# Side chain by side chain: a nanobody against a cullin

Our target is a protein from Mycobacteriaceae annotated as a cullin, an E3 ubiquitin ligase subunit, or possibly one domain of it: MDLVDPGAESPRETWLRLLLIRAGFPRPQTQIPVYDEYGQLVAVIDMGWAGIKVGVDYEGDHHRTDRRTFNKDIKRAEALTELGWTDVRVTVEDTEGGIIWRVSAAWQRRT

Our starting binder is a nanobody of 117 residues: QVQLAESGGGLVQPGGSLRLSCSASGGTDSLYIMGWYRQAPGKQRELVASILLSDSGYTNYADSVKGRFTISRDNVEKRVYLEMNNLKPEDTAVYYCNAVSLVVKYWGQGTQVTVSS

Co-folded model of the target and the binder:
């Protein structure tokens, strides 16, 4: 099921997951649901480590000119932060070394 | 439980060099990252440098120390080093060794580095 598999990881997400594994991080969990204190789903994180609340999301190459989409992204980020997550957002503009640096920093910032 | 033991701090003149050492013992196979933080008086503790403990050995540095500091490891002695060159007064701080597992962060007791004429 190639075209409309809602659980399928994109090629860019696959690349990112493999980068983290090759860098020496433990194998990340994928498609991590995050619920608030009321049981409401607030986010599905592409990959990460739920036990330490470190997530890594691949952002598509797009401009944030759609106000509705932009506001939803802000609310998602606020909700994740309120729930104790550090979510590293990766774009096509990021280098491999930069990604590894930011994920390492997220591991270090968790308490 | 992992224990971290630090050494190598001291007083040096501007432009001088120091080498910090941190040895890890205990359940070290559970560690993924080791590194160094520093805390100057009145400031928050900040990351200085880190190294992944995998075969990749990726290193990361704070912008303020790039080109002057080098983190490395010694697999035989189970140690991590911070070579600090061209030290400046703003590098004055307590330096802490840090190690990170999936469940816990470990900290050393800290070693004072003072850069002063």
């Amino acid at each position: 099921m190639d075209l409309v598999d809602p659980g399928a990881e994109s090629p860019r997400e696959t690349w990112l997951r493999l980068l983290l594994i090759r860098a020496g991080f433990p194998r990340p969990q994928t498609q991590i649901p995050v619920y608030d204190e009321y049981g409401q789903l607030v986010a599905v994180i592409d990959m990460g480590w739920a036990g330490i609340k470190v997530g890594v999301d691949y952002e598509g190459d797009h401009h944030r000119t759609d106000r509705r989409t932009f506001n939803k992204d802000i609310k998602r980020a606020e909700a994740l932060t309120e729930l104790g997550w550090t979510d590293v957002r990766v774009t096509v503009e990021d280098t491999e070394g930069g990604i590894i640096w930011r994920v390492s920093a997220a591991w270090q910032r968790r308490t | 439980q992992v224990q971290l033991a630090e050494s190598g701090g001291g007083l040096v003149q501007p432009g001088g060099s120091l080498r910090l050492s941190c040895s890890a013992s205990g359940g070290t196979d559970s560690l993924y990252i080791m590194g160094w933080y520093r805390q100057a008086p009145g400031k928050q503790r900040e990351l200085v440098a880190s190294i992944l403990l995998s075969d990749s050995g990726y290193t990361n540095y704070a912008d303020s120390v790039k080109g002057r500091f080098t983190i490395s490891r010694d697999n035989v002695e189970k140690r991590v080093y911070l070579e600090m060159n061209n030290l400046k007064p703003e590098d004055t701080a307590v330096y802490y060794c840090n190690a990170v597992s999936l469940v816990v962060k470990y900290w050393g007791q800290g070693t004072q580095v003072t850069v002063s004429s």

The site we will look at takes in a helical stretch of the target from Gly97 to Gln108, the loop residues Arg109 and Arg110, the turn from Ala23 to Pro26, and strand and loop residues from Trp49 to Val54. Numbering is sequential along each chain, with no antibody scheme.

The structures and every gain or loss in binding are computed, and none has been checked by experiment. Each mutant is made from the incumbent, the best design so far, and compared with it. We begin with the starting nanobody, which the model cannot place reliably on the target.

## Isoleucine 33 to arginine

We start in the binder's CDR1, trading branched, oily Ile33 for a long, positive side chain. We have no trustworthy contacts for the isoleucine. The mutant ranks worse and is set aside. Its placement is also uncertain, so the structure offers no reason.

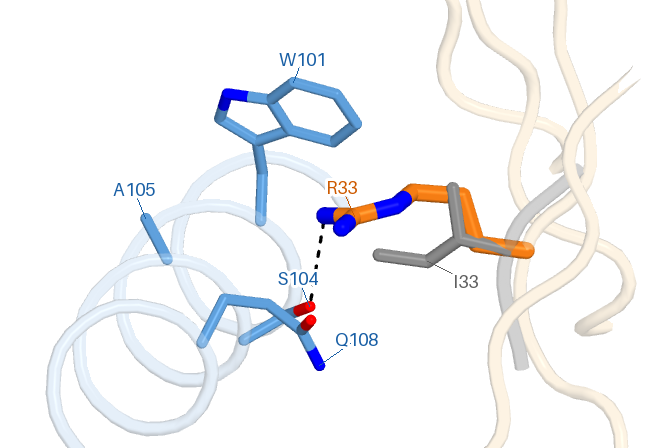
Isoleucine 33 to arginine near target Trp101, Ser104, Ala105 and Gln108, with the old binder laid onto the new pose, the old side chain gray, the new one orange and target residues blue. These views use one predicted model apiece and draw its polar contacts as dashes; the text goes by what most predictions agree on, which may be fewer bonds.

## Isoleucine 33 to tyrosine

Now give the same position an aromatic ring. This is a poorer predicted binder, again without a settled pose, and Ile33 stays. Both replacements are larger than isoleucine, so room may be limited here.

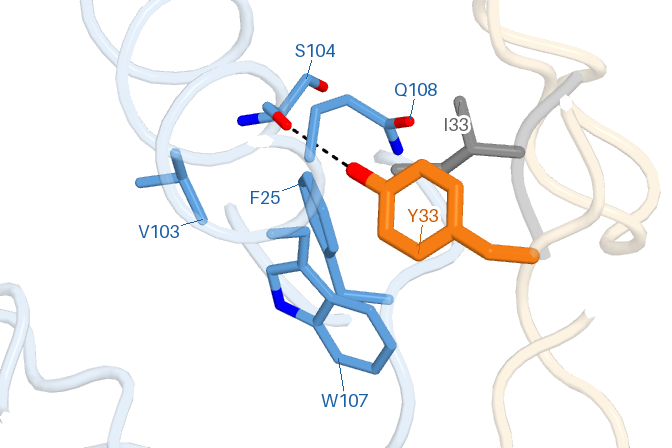
Isoleucine 33 to tyrosine, with target Phe25, Val103, Ser104, Trp107 and Gln108.

## Tyrosine 32 to leucine

Next door in CDR1 is Tyr32, whose partners are still unknown. Leucine keeps the position hydrophobic but gives up the ring and hydroxyl. The substitution is expected to hurt, and we discard it. Neither design docks convincingly enough to tell us why.

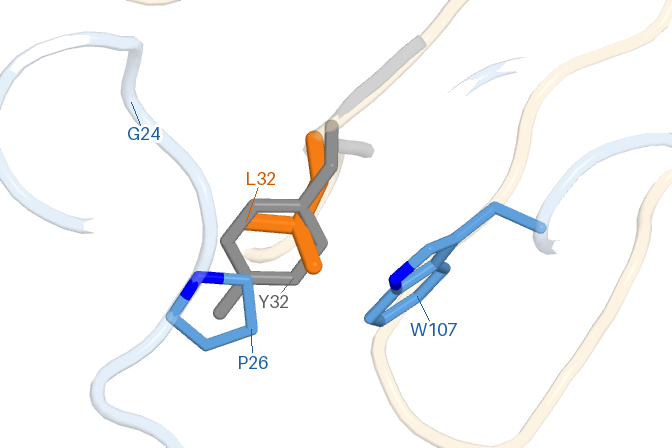
Tyrosine 32 to leucine, with target Gly24, Pro26 and Trp107.

## Tyrosine 58 to tryptophan

In the binder's CDR2, we enlarge Tyr58, also without dependable contacts, to a double ring. The modelled interaction gets weaker, so tyrosine remains. The extra aromatic surface brings no clear binding arrangement.

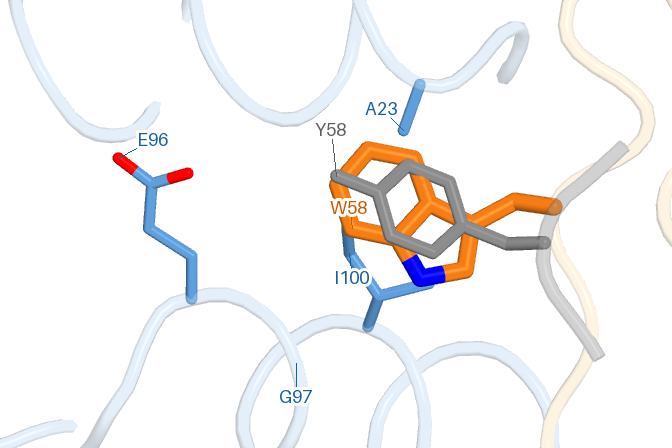
Tyrosine 58 to tryptophan, with target Ala23, Glu96, Gly97 and Ile100.

## Serine 56 to asparagine

Ser56, another CDR2 residue we cannot yet place, swaps its hydroxyl for an amide. The ranking is essentially unchanged, and we keep the incumbent. Both residues are small and polar, which may be why, though the pose remains unresolved.

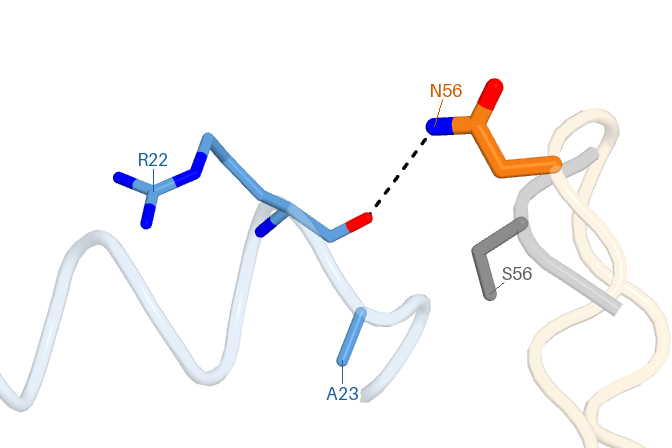
Serine 56 to asparagine, with target Arg22 and Ala23.

## Valine 100 to alanine

Moving to CDR3, we trim the binder's Val100, which has no established partners, to a single methyl group. This mutant is predicted to bind better and becomes the incumbent. We now have a credible pose, with Ala100 resting against target Trp107. Perhaps valine's branches kept the loop from settling beside that large ring.

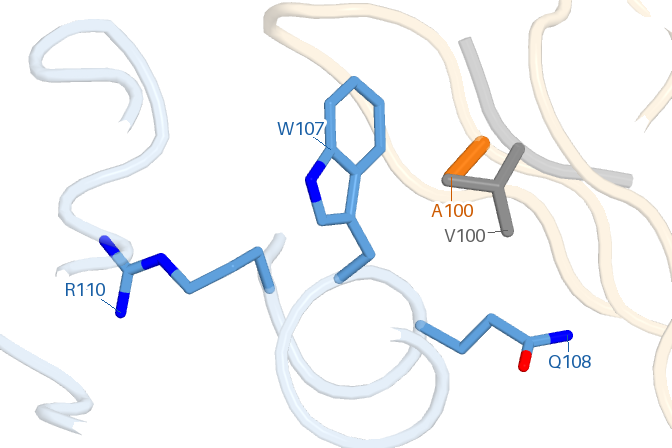
Valine 100 to alanine, with target Trp107, Gln108 and Arg110.

## Serine 101 to isoleucine

The binder's Ser101, in CDR3, only grazes target Ile52 and Trp107. Would isoleucine suit those hydrophobic neighbours? The mutant ranks far worse, and serine stays. The model no longer finds a reliable placement, possibly because a bulky, branched residue crowds the interface or distorts the loop.

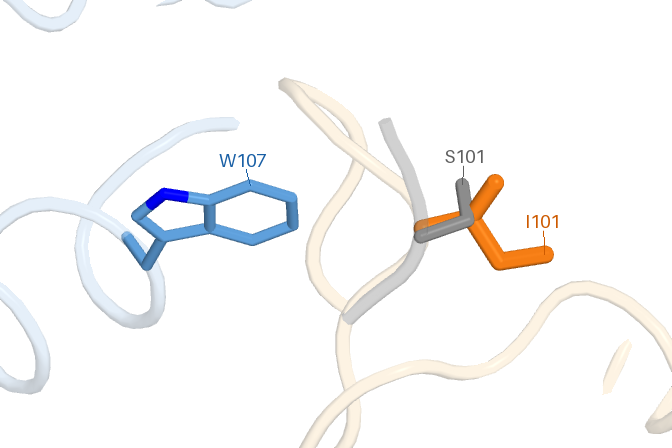
Serine 101 to isoleucine beside target Trp107, with the mutant laid onto the earlier design's pose.

## Tyrosine 32 to isoleucine

In the incumbent, binder Tyr32 lies against target Pro26 and Trp107. Replacing it with isoleucine gives a poorer predicted binder, which we drop. The pose becomes uncertain. As with leucine, being hydrophobic is apparently not sufficient here.

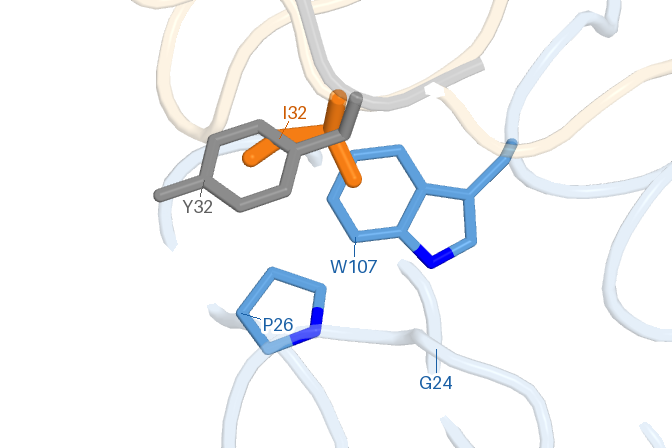
Tyrosine 32 to isoleucine, with target Gly24, Pro26 and Trp107.

## Leucine 52 to asparagine

The binder's Leu52, in CDR2, covers target Ala23, Gly24 and Phe25. Asparagine is roughly similar in shape, but polar. The modelled interaction gets much weaker, and we keep leucine. The mutant has no clear pose; a likely reason is that an amide sheds water at a cost this largely nonpolar patch cannot repay.

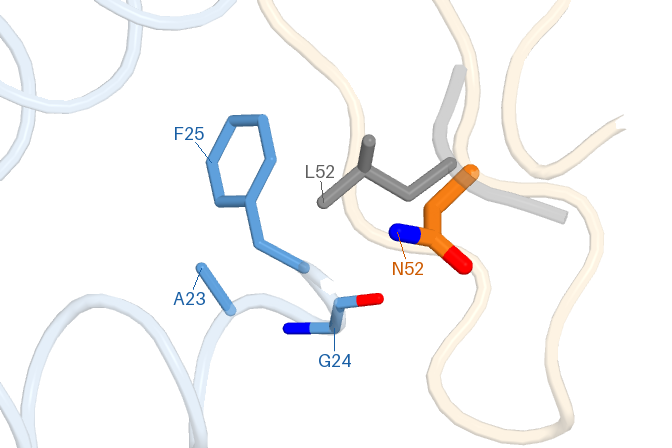
Leucine 52 to asparagine near target Ala23, Gly24 and Phe25, with the mutant laid onto the earlier design's pose.

## Serine 54 to leucine

Nearby, binder Ser54 sits against target Gly24, and we make it leucine. This is expected to hurt badly, so it is not carried forward. The docking turns unreliable. Glycine leaves the target's backbone exposed, which probably suits a small hydroxyl better than a bulky hydrocarbon.

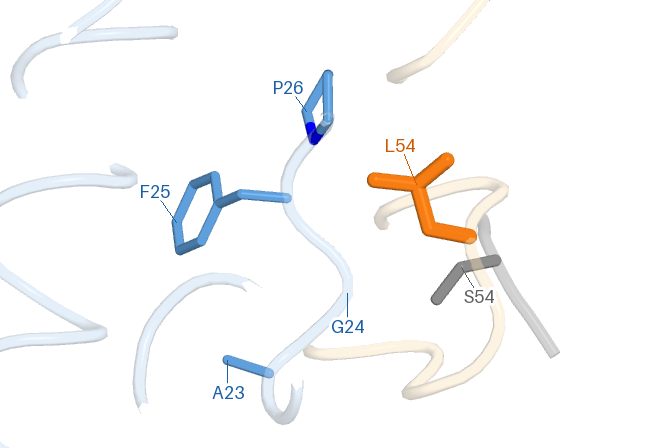
Serine 54 to leucine, with target Ala23, Gly24, Phe25 and Pro26.

## Methionine 34 to histidine

Met34, in the binder's CDR1, makes only glancing contact with target Gln108. With histidine there, the design ranks worse, and methionine stays. The placement becomes doubtful, which so light a contact hardly explains. A rigid, polar ring may disturb the nanobody's own packing.

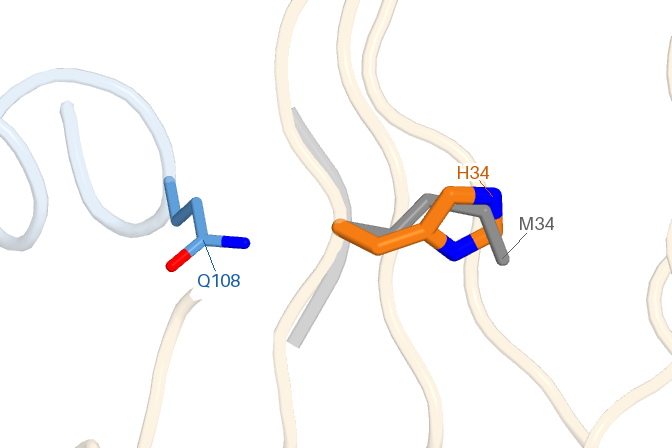
Methionine 34 to histidine, with target Gln108.

## Tyrosine 32 to arginine

We return to binder Tyr32, against target Pro26 and Trp107, and introduce a positive charge. Arginine is predicted to bind far worse and is rejected. No dependable pose emerges. Although arginine can stack on tryptophan, its length and charge seem ill suited to this nonpolar spot.

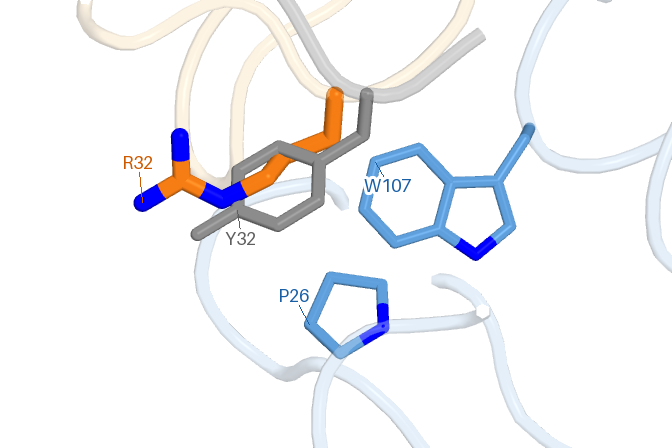
Tyrosine 32 to arginine, with target Pro26 and Trp107.

## Valine 103 to glutamate

The binder's Val103, in CDR3, just brushes target Ile52. We replace it with negatively charged glutamate. The modelled interaction gets much stronger, and this mutant, which retains Ala100, is the new incumbent.

Glu103 itself only skims target Gly51 and Ile52. But its neighbour, binder Leu102, gains a backbone-to-backbone hydrogen bond with target Ile52. The benefit may therefore be indirect, with glutamate letting the loop line up along the target's main chain.

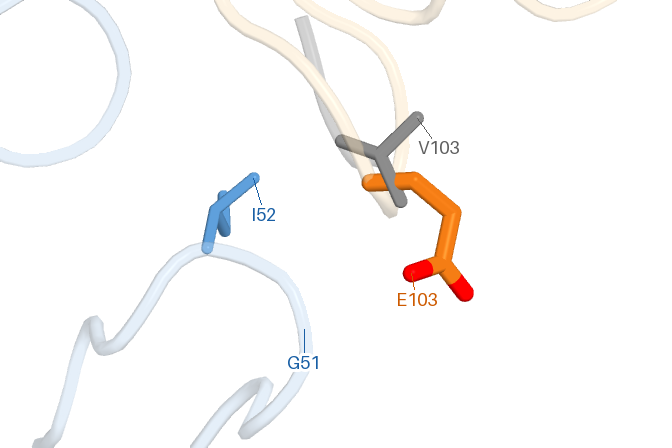
Valine 103 to glutamate, with target Gly51 and Ile52.

## Leucine 102 to glutamate

Besides making that backbone bond, binder Leu102 nestles against target Pro26, Trp49 and Trp107. We put glutamate here too. Predicted binding hardly moves, and the incumbent keeps its leucine. Glu102 loses touch with Trp107 but retains Pro26, Trp49 and the bond to Ile52. This suggests that the backbone's position matters more here than the exact side chain.

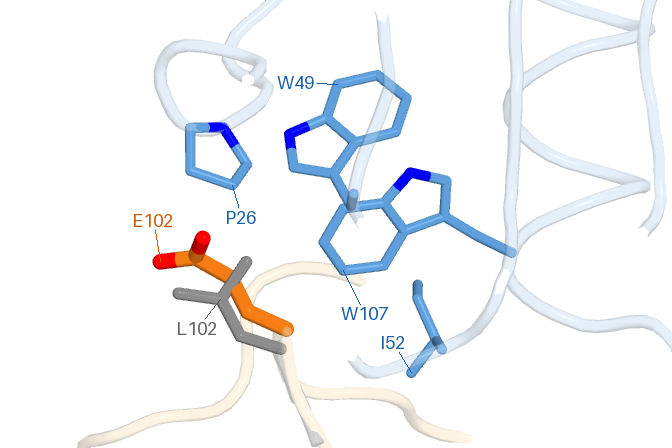
Leucine 102 to glutamate, with target Pro26, Trp49, Ile52 and Trp107.

## Tyrosine 32 to valine

Binder Tyr32 still rests on target Pro26 and Trp107, and this time we shrink it to valine. The mutant is a better predicted binder and takes over as incumbent. Val32 touches the same residues, so the contacts alone do not explain the gain.

A compact side chain may fit more easily than tyrosine, leucine, isoleucine or arginine. Be careful, though: the other replacements were tested before Glu103 arrived, so their surroundings differed too.

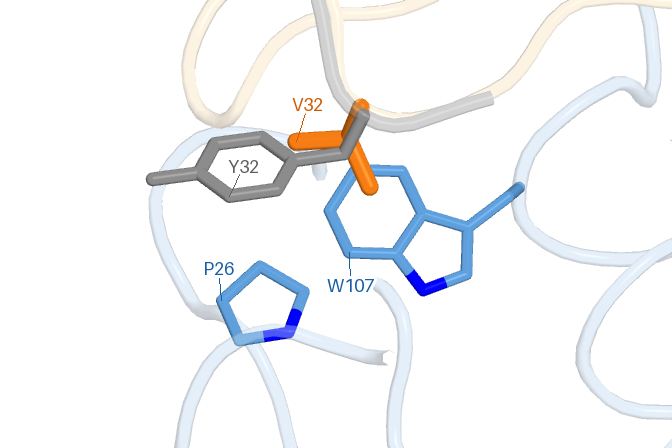
Tyrosine 32 to valine, with target Pro26 and Trp107.

## Lysine 105 to phenylalanine

The binder's Lys105, in CDR3, lies along target Trp107 and hydrogen bonds to the backbone of target Ala106 and Arg109. We exchange it for phenylalanine. The mutant ranks far worse, so lysine stays. The model can no longer place the binder with confidence. Lysine's amino group probably satisfies carbonyls at the end of the helix, something a phenyl ring cannot do.

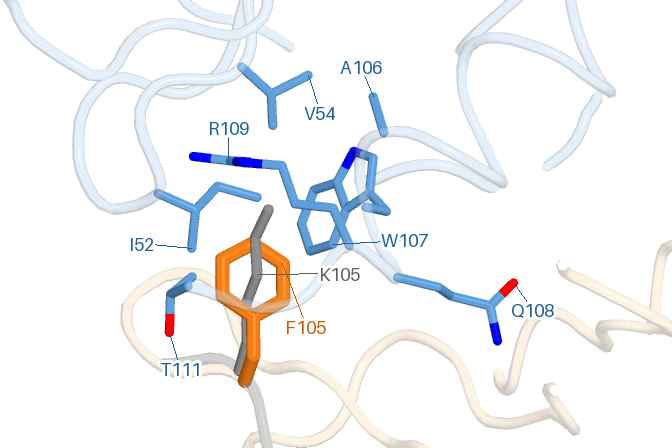
Lysine 105 to phenylalanine, with target Ile52, Val54, Ala106, Trp107, Gln108, Arg109 and Thr111.

## What this target wants

The best design carries valine 100 to alanine, valine 103 to glutamate and tyrosine 32 to valine: QVQLAESGGGLVQPGGSLRLSCSASGGTDSLVIMGWYRQAPGKQRELVASILLSDSGYTNYADSVKGRFTISRDNVEKRVYLEMNNLKPEDTAVYYCNAASLEVKYWGQGTQVTVSS

It is predicted to bind far better than the starting nanobody, although its modelled interface is only moderately certain.

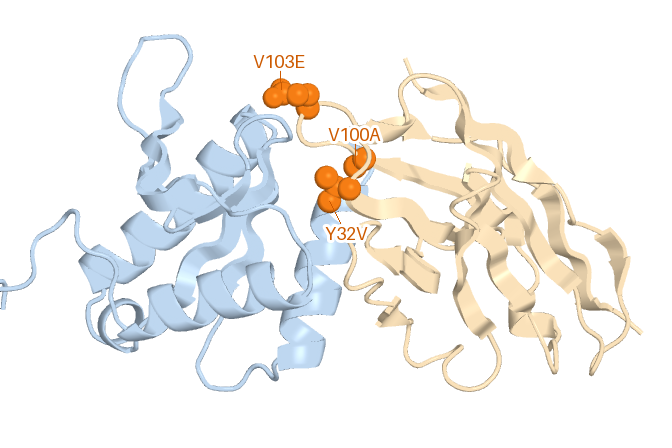
The final complex, with the target pale blue, the binder pale orange and the side chains that differ from the start as orange spheres.

Target Trp107 is the hub, surrounded by binder Val32, Ile33, Ala100, Leu102 and Lys105. The predictions favor compact nonpolar residues at binder positions 32 and 100, isoleucine over larger residues at 33, and a small serine at 101. They favor glutamate over valine at 103, alongside a backbone bond from position 102 to target Ile52. Position 102 itself accepts leucine or glutamate.

At the target's Ala23 to Phe25 turn, the predictions favor hydrophobic leucine at binder position 52 and small, polar serine at 54. In the final model, binder Ser54 and Ser56 hydrogen bond to the target's backbone, while Tyr58 contacts target Ala23 and Ile100.

Near the helix's end, they favor lysine at binder position 105 for its backbone hydrogen bonds. Target Gln108 bonds with binder Asn98 and the backbone of Met34. The binder's framework joins in too, with Tyr37 bonding to the backbone of target Ala105 and Leu47 lying against target Trp101, though no framework substitution was tested.

What the predictions discourage is added bulk at binder positions 33, 54, 58 and 101, arginine at 32, a polar residue at 52, histidine at 34 and an aromatic ring in place of Lys105. Overall, they favor modest side chains around the target's Trp107 and polar groups where its backbone is exposed.